Designing a minibinder against a WXG100 protein

The target was a WXG100 family type VII secretion target from Lentzea albidocapillata, possibly one domain of a longer protein. Its binding site ran mostly along helices, where nonpolar side chains and an exposed tryptophan lay among charged and polar residues.

Target sequence: MVSLGEVGQRLREVLLKAEQLINALRQAESLAKDACELLGPAGRGSRHEDDYSAVLRHWNDAHVGVGDLVTQAQQVSERIADI

The binder had 94 residues, with two helices lying against that site.

Starting design: LAQIKRGKREAIRLLNEKIELLQEALDLLDRIDDDSPDVRRKYAKIEAALAEVKRLRRAARRAFDAQIRAARRALAAIRRDLRRRRGGGGGRRN

The predicted pose of the binder on its target:
Amino acid sequence: MVSLGEVGQRLREVLLKAEQLINALRQAESLAKDACELLGPAGRGSRHEDDYSAVLRHWNDAHVGVGDLVTQAQQVSERIADI
Amino acid sequence: LAQIKRGKREAIRLLNEKIELLQEALDLLDRIDDDSPDVRRKYAKIEAALAEVKRLRRAARRAFDAQIRAARRALAAIRRDLRRRRGGGGGRRN
Repeated sequence: MVSLGEVGQRLREVLLKAEQLINALRQAESLAKDACELLGPAGRGSRHEDDYSAVLRHWNDAHVGVGDLVTQAQQVSERIADI
Repeated sequence: LAQIKRGKREAIRLLNEKIELLQEALDLLDRIDDDSPDVRRKYAKIEAALAEVKRLRRAARRAFDAQIRAARRALAAIRRDLRRRRGGGGGRRN
């Protein structure tokens, strides 16, 4: 026999997985930030500074994109919790 | 680079598990055979959440793939710079 309690348990498991996902995305965001901080000093004063600046710009865009994904995952989690 | 690929695999795995759980919840509601307005409302909300998680999975793939491309470009630039330093500054004169 299937009950609404069993459906509720599946939804609670989804929320636990959502918390794990948000943590993983924040770790990825932190890694991208650390890479930006390492690449900036490494390229400064080099005659290849223009090459490093272009790469750093692409990294920063990717970092912003992951941050946006964290926001979206949090919004989806809130909607699931209202069910 | 390897850390980014590992992060992508973990994120996609978690999203796939969320999708499976939501699909199981829909299957369970279908089995209850209760046509009340409250059950129908829950069904619709779970369907909407499933669609949102699938959309999130696509966005996550795109974001990580962009990160991987940026990392490959960074490695290529660093490797070229290191070769020039080993080759006694083999670029243009300075």

All structures and outcomes here were computed, and none was confirmed by experiment. Each trial made one or more swaps in the best design so far, called the reference. Swaps always refer to the binder, and the residues they touch belong to the target.

Trial 1 combined L29F, L56A and A60I. In the first helix, L29 packed on target V7, while in the second, L56 rested on target A73 and A60 grazed L69. The variant was a poorer predicted binder. It had no reliable pose, so its contacts could not be read. Enlarging two side chains and shrinking another may have spoiled the fit.

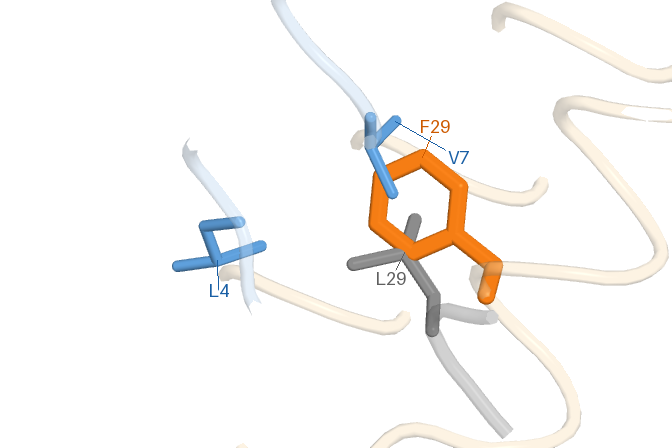
L29F beside target L4 and V7, with the old side chain gray, the new one orange and target residues blue. Dashes in these pictures mark polar contacts in a single prediction; a bond that most other predictions lack is treated as absent in the text.

Trial 2 made the single swap R92K in the binder's tail, where the arginine had no lasting contact with the target. Predicted binding was essentially unchanged. The lysine found no partner either, as suited a conservative swap away from the interface.

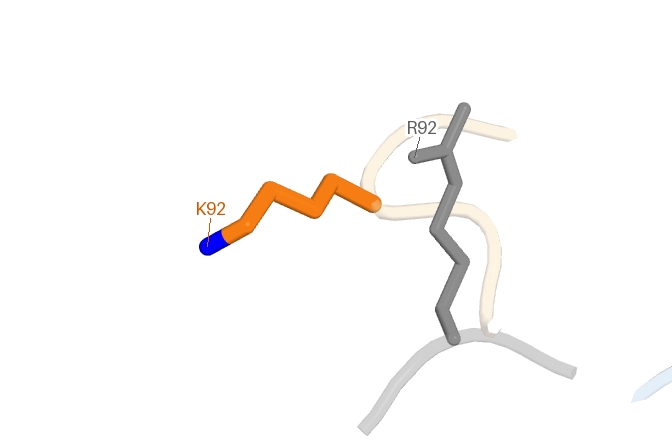
R92K, with the old binder laid onto the new pose and no target residue near enough to draw.

Trial 3 paired L21I with E52Y. Binder L21 lay on target E13 and V14, and E52 touched target V76 and formed a salt bridge with R79. Together the swaps were predicted to weaken binding. No trustworthy pose emerged. Tyrosine could not have kept the salt bridge, and isoleucine branches closer to the backbone than leucine, so either may have been responsible.

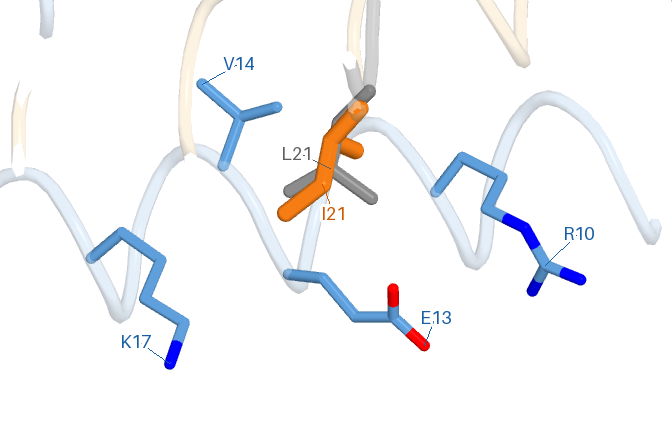
L21I with target R10, E13, V14 and K17.

Trial 4 brought E10V, Q67M and A70L. E10 had no regular partner, Q67 packed on target A62, and A70 sat against H58 and W59. This design was neither a better nor a poorer predicted binder. V10 brushed target A24, M67 added W59 to its contacts, and L70 kept the alanine's partners. The extra nonpolar surface apparently brought no net gain, and the starting design remained the reference.

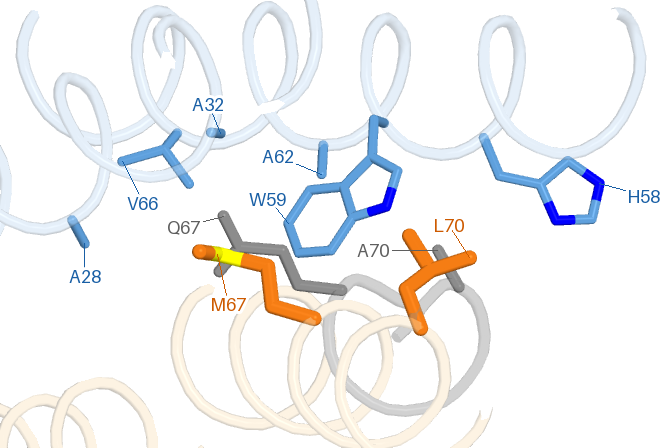
Q67M and A70L among target A28, A32, H58, W59, A62 and V66.

Trial 5 tested Q3R and K18M, both in the first helix. Q3 only skimmed target L31, whereas K18 lay across V14, K17 and A18. The pair was predicted to strengthen binding and was carried forward. R3 still only skimmed L31, M18 kept the lysine's three partners, and the backbone of binder A70 gained a hydrogen bond to target W59. Methionine plausibly suited this largely nonpolar patch, and it removed a positive charge beside target K17, although neither swap was tested alone.

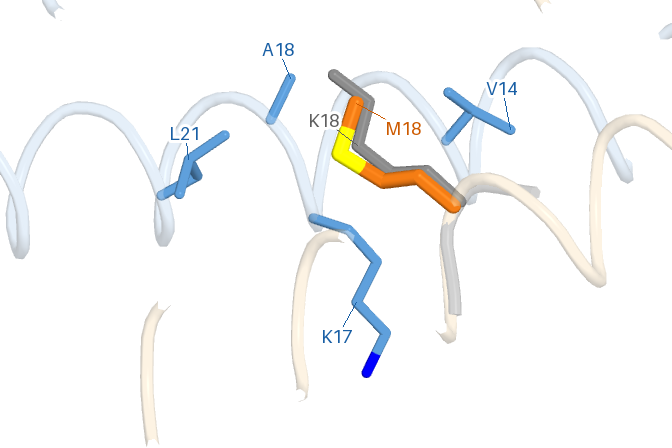
K18M against target V14, K17, A18 and L21.

Trial 6 introduced A66Y, Q67M and R84D along the second helix. A66 had no consistent contact. In the current reference, Q67 packed on target W59 and hydrogen bonded to the backbone of A28, while R84 touched and hydrogen bonded to H48. The result was a better predicted binder, and all three swaps were kept. Y66 covered target H58, D61 and A62 and hydrogen bonded to H58, and M67 stayed on W59 without the backbone bond. D84 held on to H48 and added a salt bridge to target R47, while binder D81 gained a hydrogen bond to target Y52. An acid probably suited the R47 and H48 loop better than arginine, but the credit could not be divided.

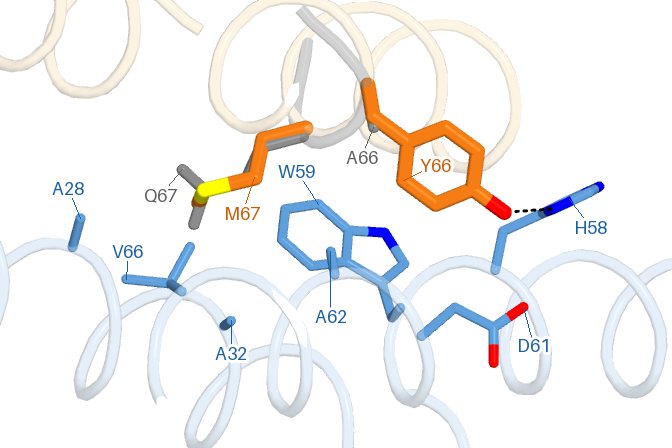
Q67M and A66Y with target A28, A32, H58, W59, D61, A62 and V66.

Trial 7 made R3A and R73Y. By now R3 packed on target L31, and R73 lay against H58 and hydrogen bonded to it. Binding was predicted to weaken. A3 hardly reached L31, and Y73 kept the packing on H58 but lost the bond. Both losses may have mattered.

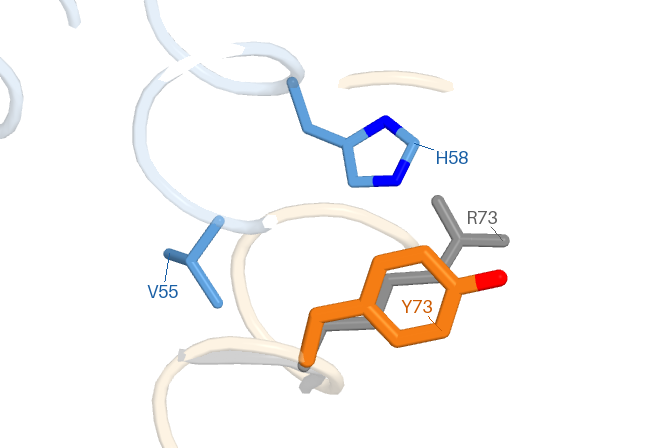
R73Y near target V55 and H58.

Trial 8 combined E17Y, R31W and D81K. Binder E17 formed a salt bridge with target K17, R31 rested on target V2, and D81 touched H48 and Y52, hydrogen bonding to the latter. This was a far poorer predicted binder. Y17 still touched K17 but could not pair with its charge, and neither W31 nor K81 held a contact. Binder L56 gained packing on target L69, and binder R13 no longer sat close to the like charge of K17. Giving up two well-placed acids and the V2 contact probably outweighed those benefits.

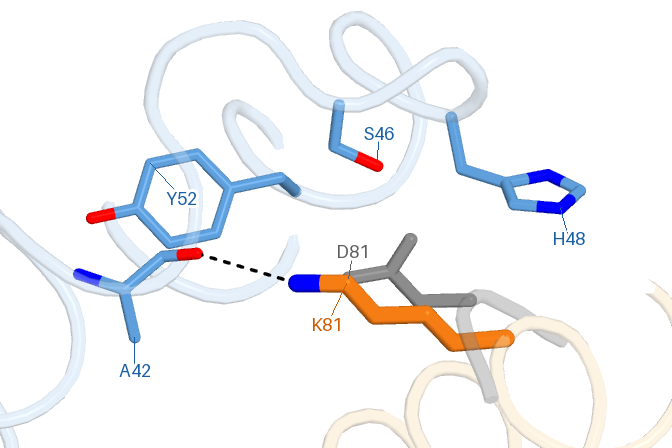
D81K with target A42, S46, H48 and Y52.

Trial 9 changed only A74S, in the second helix. The alanine lightly touched target L39, V55 and W59. The swap was predicted to strengthen binding, and this design became the reference. S74 hydrogen bonded to W59, though binder E52 lost some packing on target R79. Here the gain belonged to one swap, probably because serine offered a partner for the tryptophan's ring NH while adding little bulk.

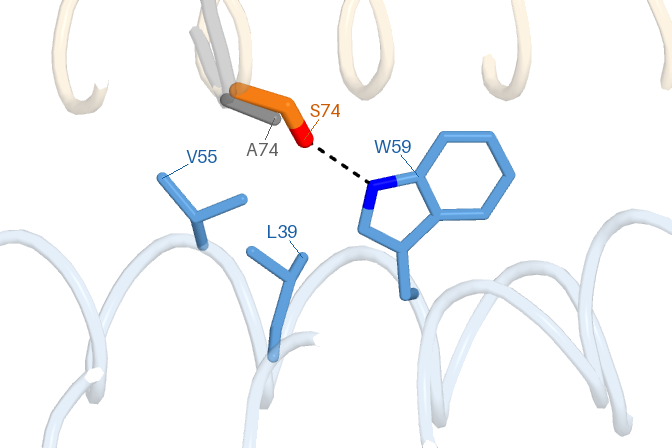
A74S beside target L39, V55 and W59.

Trial 10 paired L56I with Y66G. L56 packed on target L69, Q72 and A73, and Y66 covered H58, D61 and A62, with hydrogen bonds to the first two. Predicted binding stayed about level, and the reference stood. I56 shifted to Q72 and V76, and G66 touched nothing consistently. Elsewhere, binder V53 met target V76, and binder K42 traded packing on target L4 for I83. Either these changes compensated, or the tyrosine contributed less than its contacts suggested.

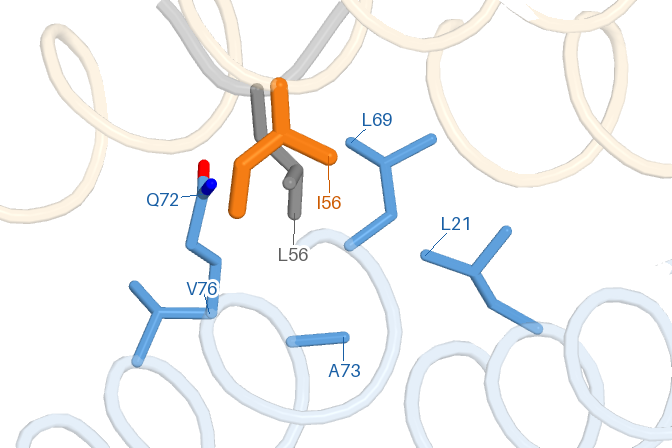
L56I among target L21, L69, Q72, A73 and V76.

Trial 11 made I46T and R93N. I46 packed on target L11 and I83, while R93, in the tail, had no fixed partner. The swaps left predicted binding much as it was and were not kept. T46 only grazed both partners, N93 stayed free, and binder I32 lost its contact with target S3. Close packing at position 46 therefore seemed dispensable.

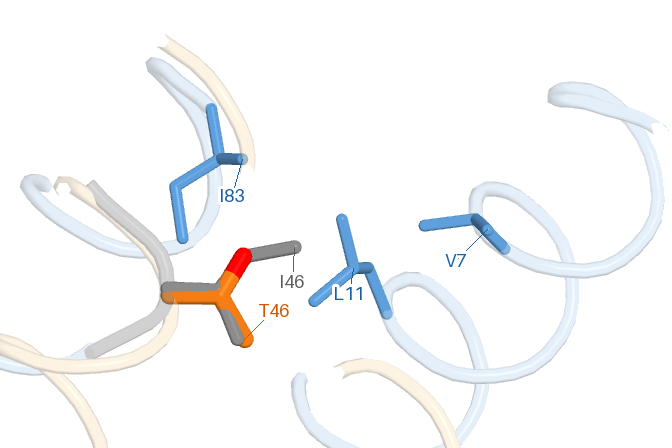
I46T with target V7, L11 and I83.

Trial 12 tested L15N and K45I. L15 rested on target L21, and K45 on target I83. A poorer predicted binder resulted. N15 scarcely touched L21, whereas I45 packed on both R79 and I83. Binder K42 lost a hydrogen bond to the backbone of I83, and binder I46 lost its packing there. A polar amide facing leucine was one likely cost, and the disturbance around the target's C terminus another.

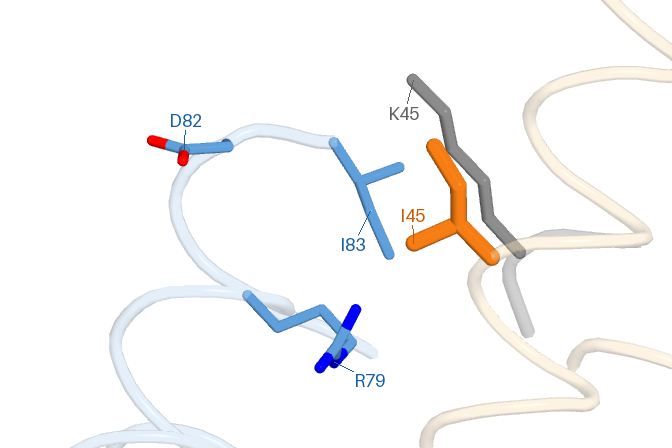
K45I near target R79, D82 and I83.

Trial 13 replaced two methionines through M18V and M67Y. M18 covered target V14, K17 and A18, and M67 lay on A28, W59 and V66. The pair was predicted to weaken binding sharply. V18 barely reached its partners. Y67 added packing on A32 and A62 and hydrogen bonded to the backbone of A28 and A32. Binder D81 gained a bond to target S46, but binder R3 and L14 lost contact with target L31 and K17, respectively. Valine may have been too short, or the tyrosine may have wedged the first helix away despite its added contacts.

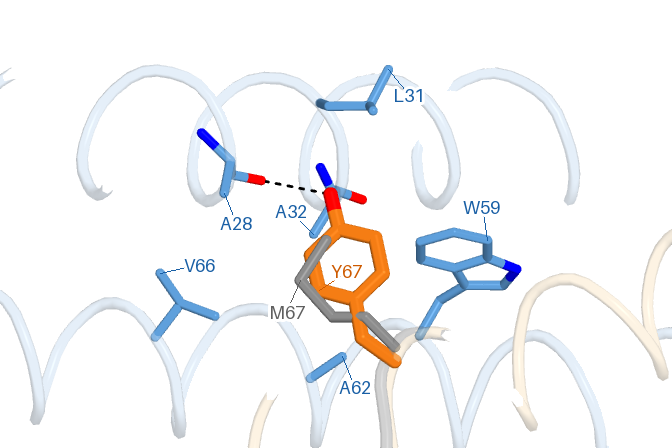
M67Y among target A28, L31, A32, W59, A62 and V66.

Trial 14 brought D38R, A59R and R80A. D38 had no stable contact, A59 brushed target L69 and Q72, and R80 packed on H48. There was no real change in predicted binding, so the reference stayed. R38 grazed target L4, R59 packed on L69 and Q72 and hydrogen bonded to Q72, and A80 still touched H48. Binder D81 again bonded to target S46. The contacts did not explain why these additions yielded no gain.

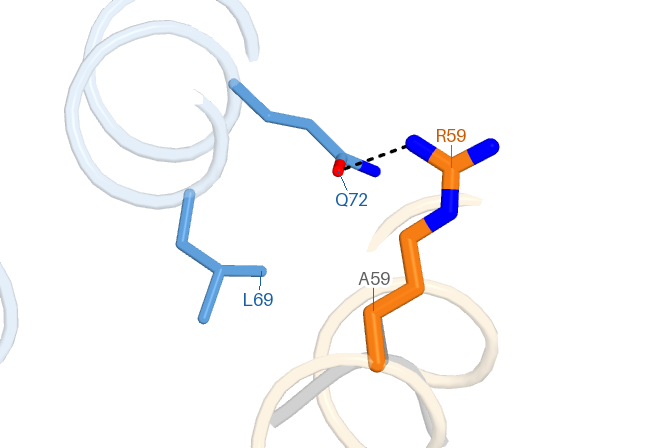
A59R beside target L69 and Q72.

Trial 15 combined L14M, I46V and L56K. L14 packed on target K17, Q20 and L21, I46 on L11 and I83, and L56 on L69, Q72 and A73. Predicted binding became much weaker. M14 kept the same partners, V46 kept only I83, and K56 left L69 and A73 for V76 and a hydrogen bond to Q72. Since threonine had been tolerated at 46, the likeliest cause was a charge on the largely nonpolar surface facing position 56. Isoleucine had shifted similarly there without a net cost, but it was uncharged.

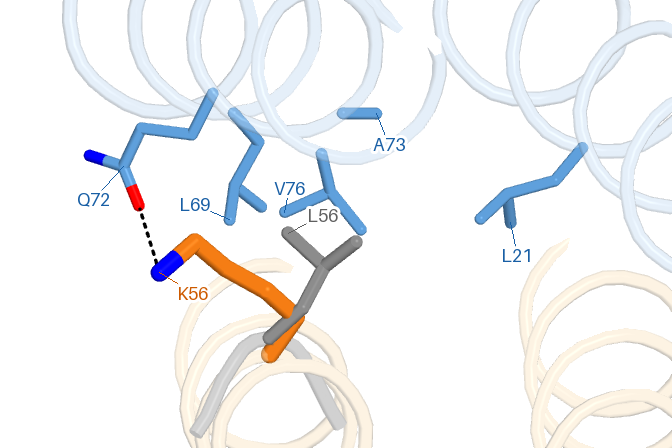
L56K with target L21, L69, Q72, A73 and V76.

Trial 16 made A11S and Y66F. A11 just reached target L21, and Y66 packed on H58, D61 and A62, hydrogen bonding to H58 and D61. The variant was about an equal predicted binder and was not adopted. S11 lightly touched target L21, A24 and L25, while F66 kept the packing without the bonds. As with glycine earlier, the tyrosine's hydroxyl appeared unnecessary.

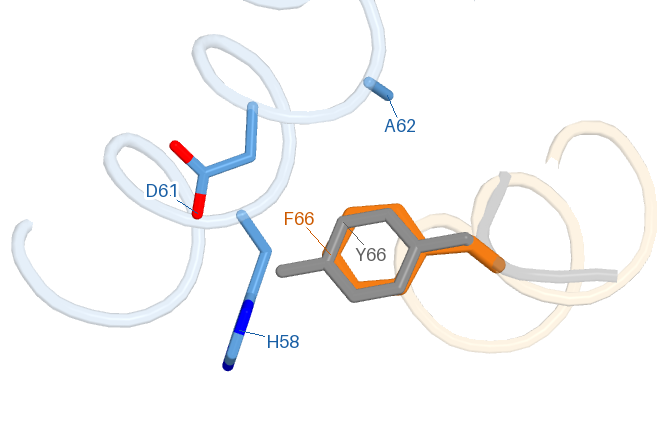
Y66F against target H58, D61 and A62.

Trial 17 tested L22A, E24L and K45E. L22 packed on target V14, E24 formed a salt bridge with R10, and K45 lay on I83. These swaps were predicted to weaken binding. A22 hardly touched V14, L24 met R10 without charge pairing, E45 stayed on I83, and binder L28 lost contact with R10. Lost packing, the broken salt bridge and a new acid near target D82 and the C terminus could each have contributed.

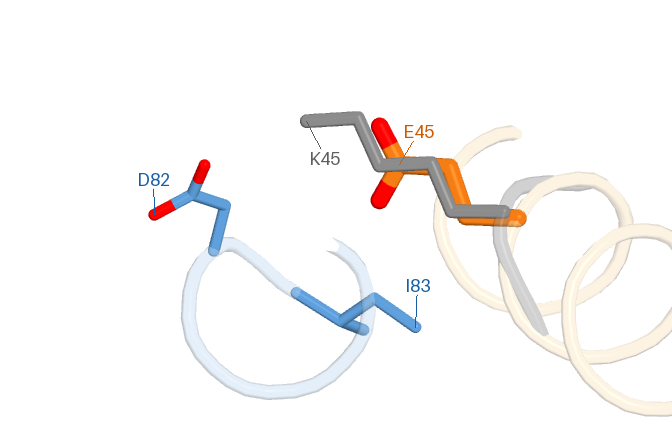
K45E beside target D82 and I83.

The best design overall came from trial 9 and carried Q3R, K18M, A66Y, Q67M, A74S and R84D. It was a far better predicted binder than the start, with a confidently modelled interface, although the salt bridge between binder D84 and target R47 did not persist in it.

Final design: LARIKRGKREAIRLLNEMIELLQEALDLLDRIDDDSPDVRRKYAKIEAALAEVKRLRRAARRAFDYMIRAARRSLAAIRRDLRDRRGGGGGRRN

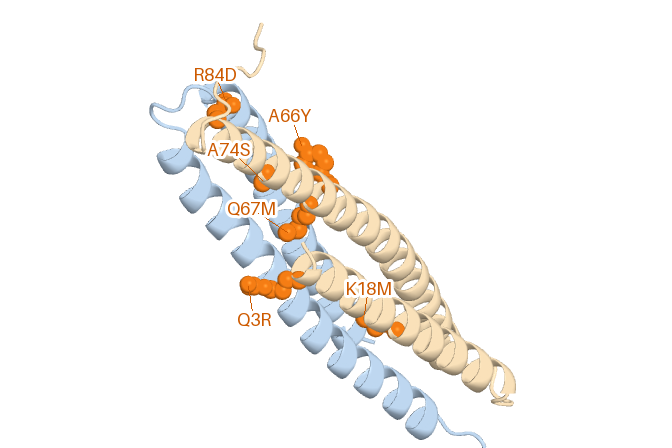
The whole final complex, with the target pale blue, the binder pale orange and side chains that differ from the start as orange spheres.

For this target, the predictions favored nonpolar side chains with enough reach along the first helix: binder L15, M18 and L22 over target L21, A18 and V14, and L29 on target V7. On the second helix they favored an aliphatic residue at 56 and methionine at 67. Target W59 was best served by that methionine and a serine at 74, the only swap shown to help on its own.

Around this packing, the predictions favored binder E17, E24 and E52 opposite target K17, R10 and R79, arginine at 73 beside target H58, and aspartates at 81 and 84 near target H48 and Y52. Positions 46 and 66 and the tail looked tolerant. Changes to avoid included replacing the paired acids, shortening the side chains at 15, 18 and 22, putting lysine at 56 and putting tyrosine at 67, though each of these was tested only alongside other swaps.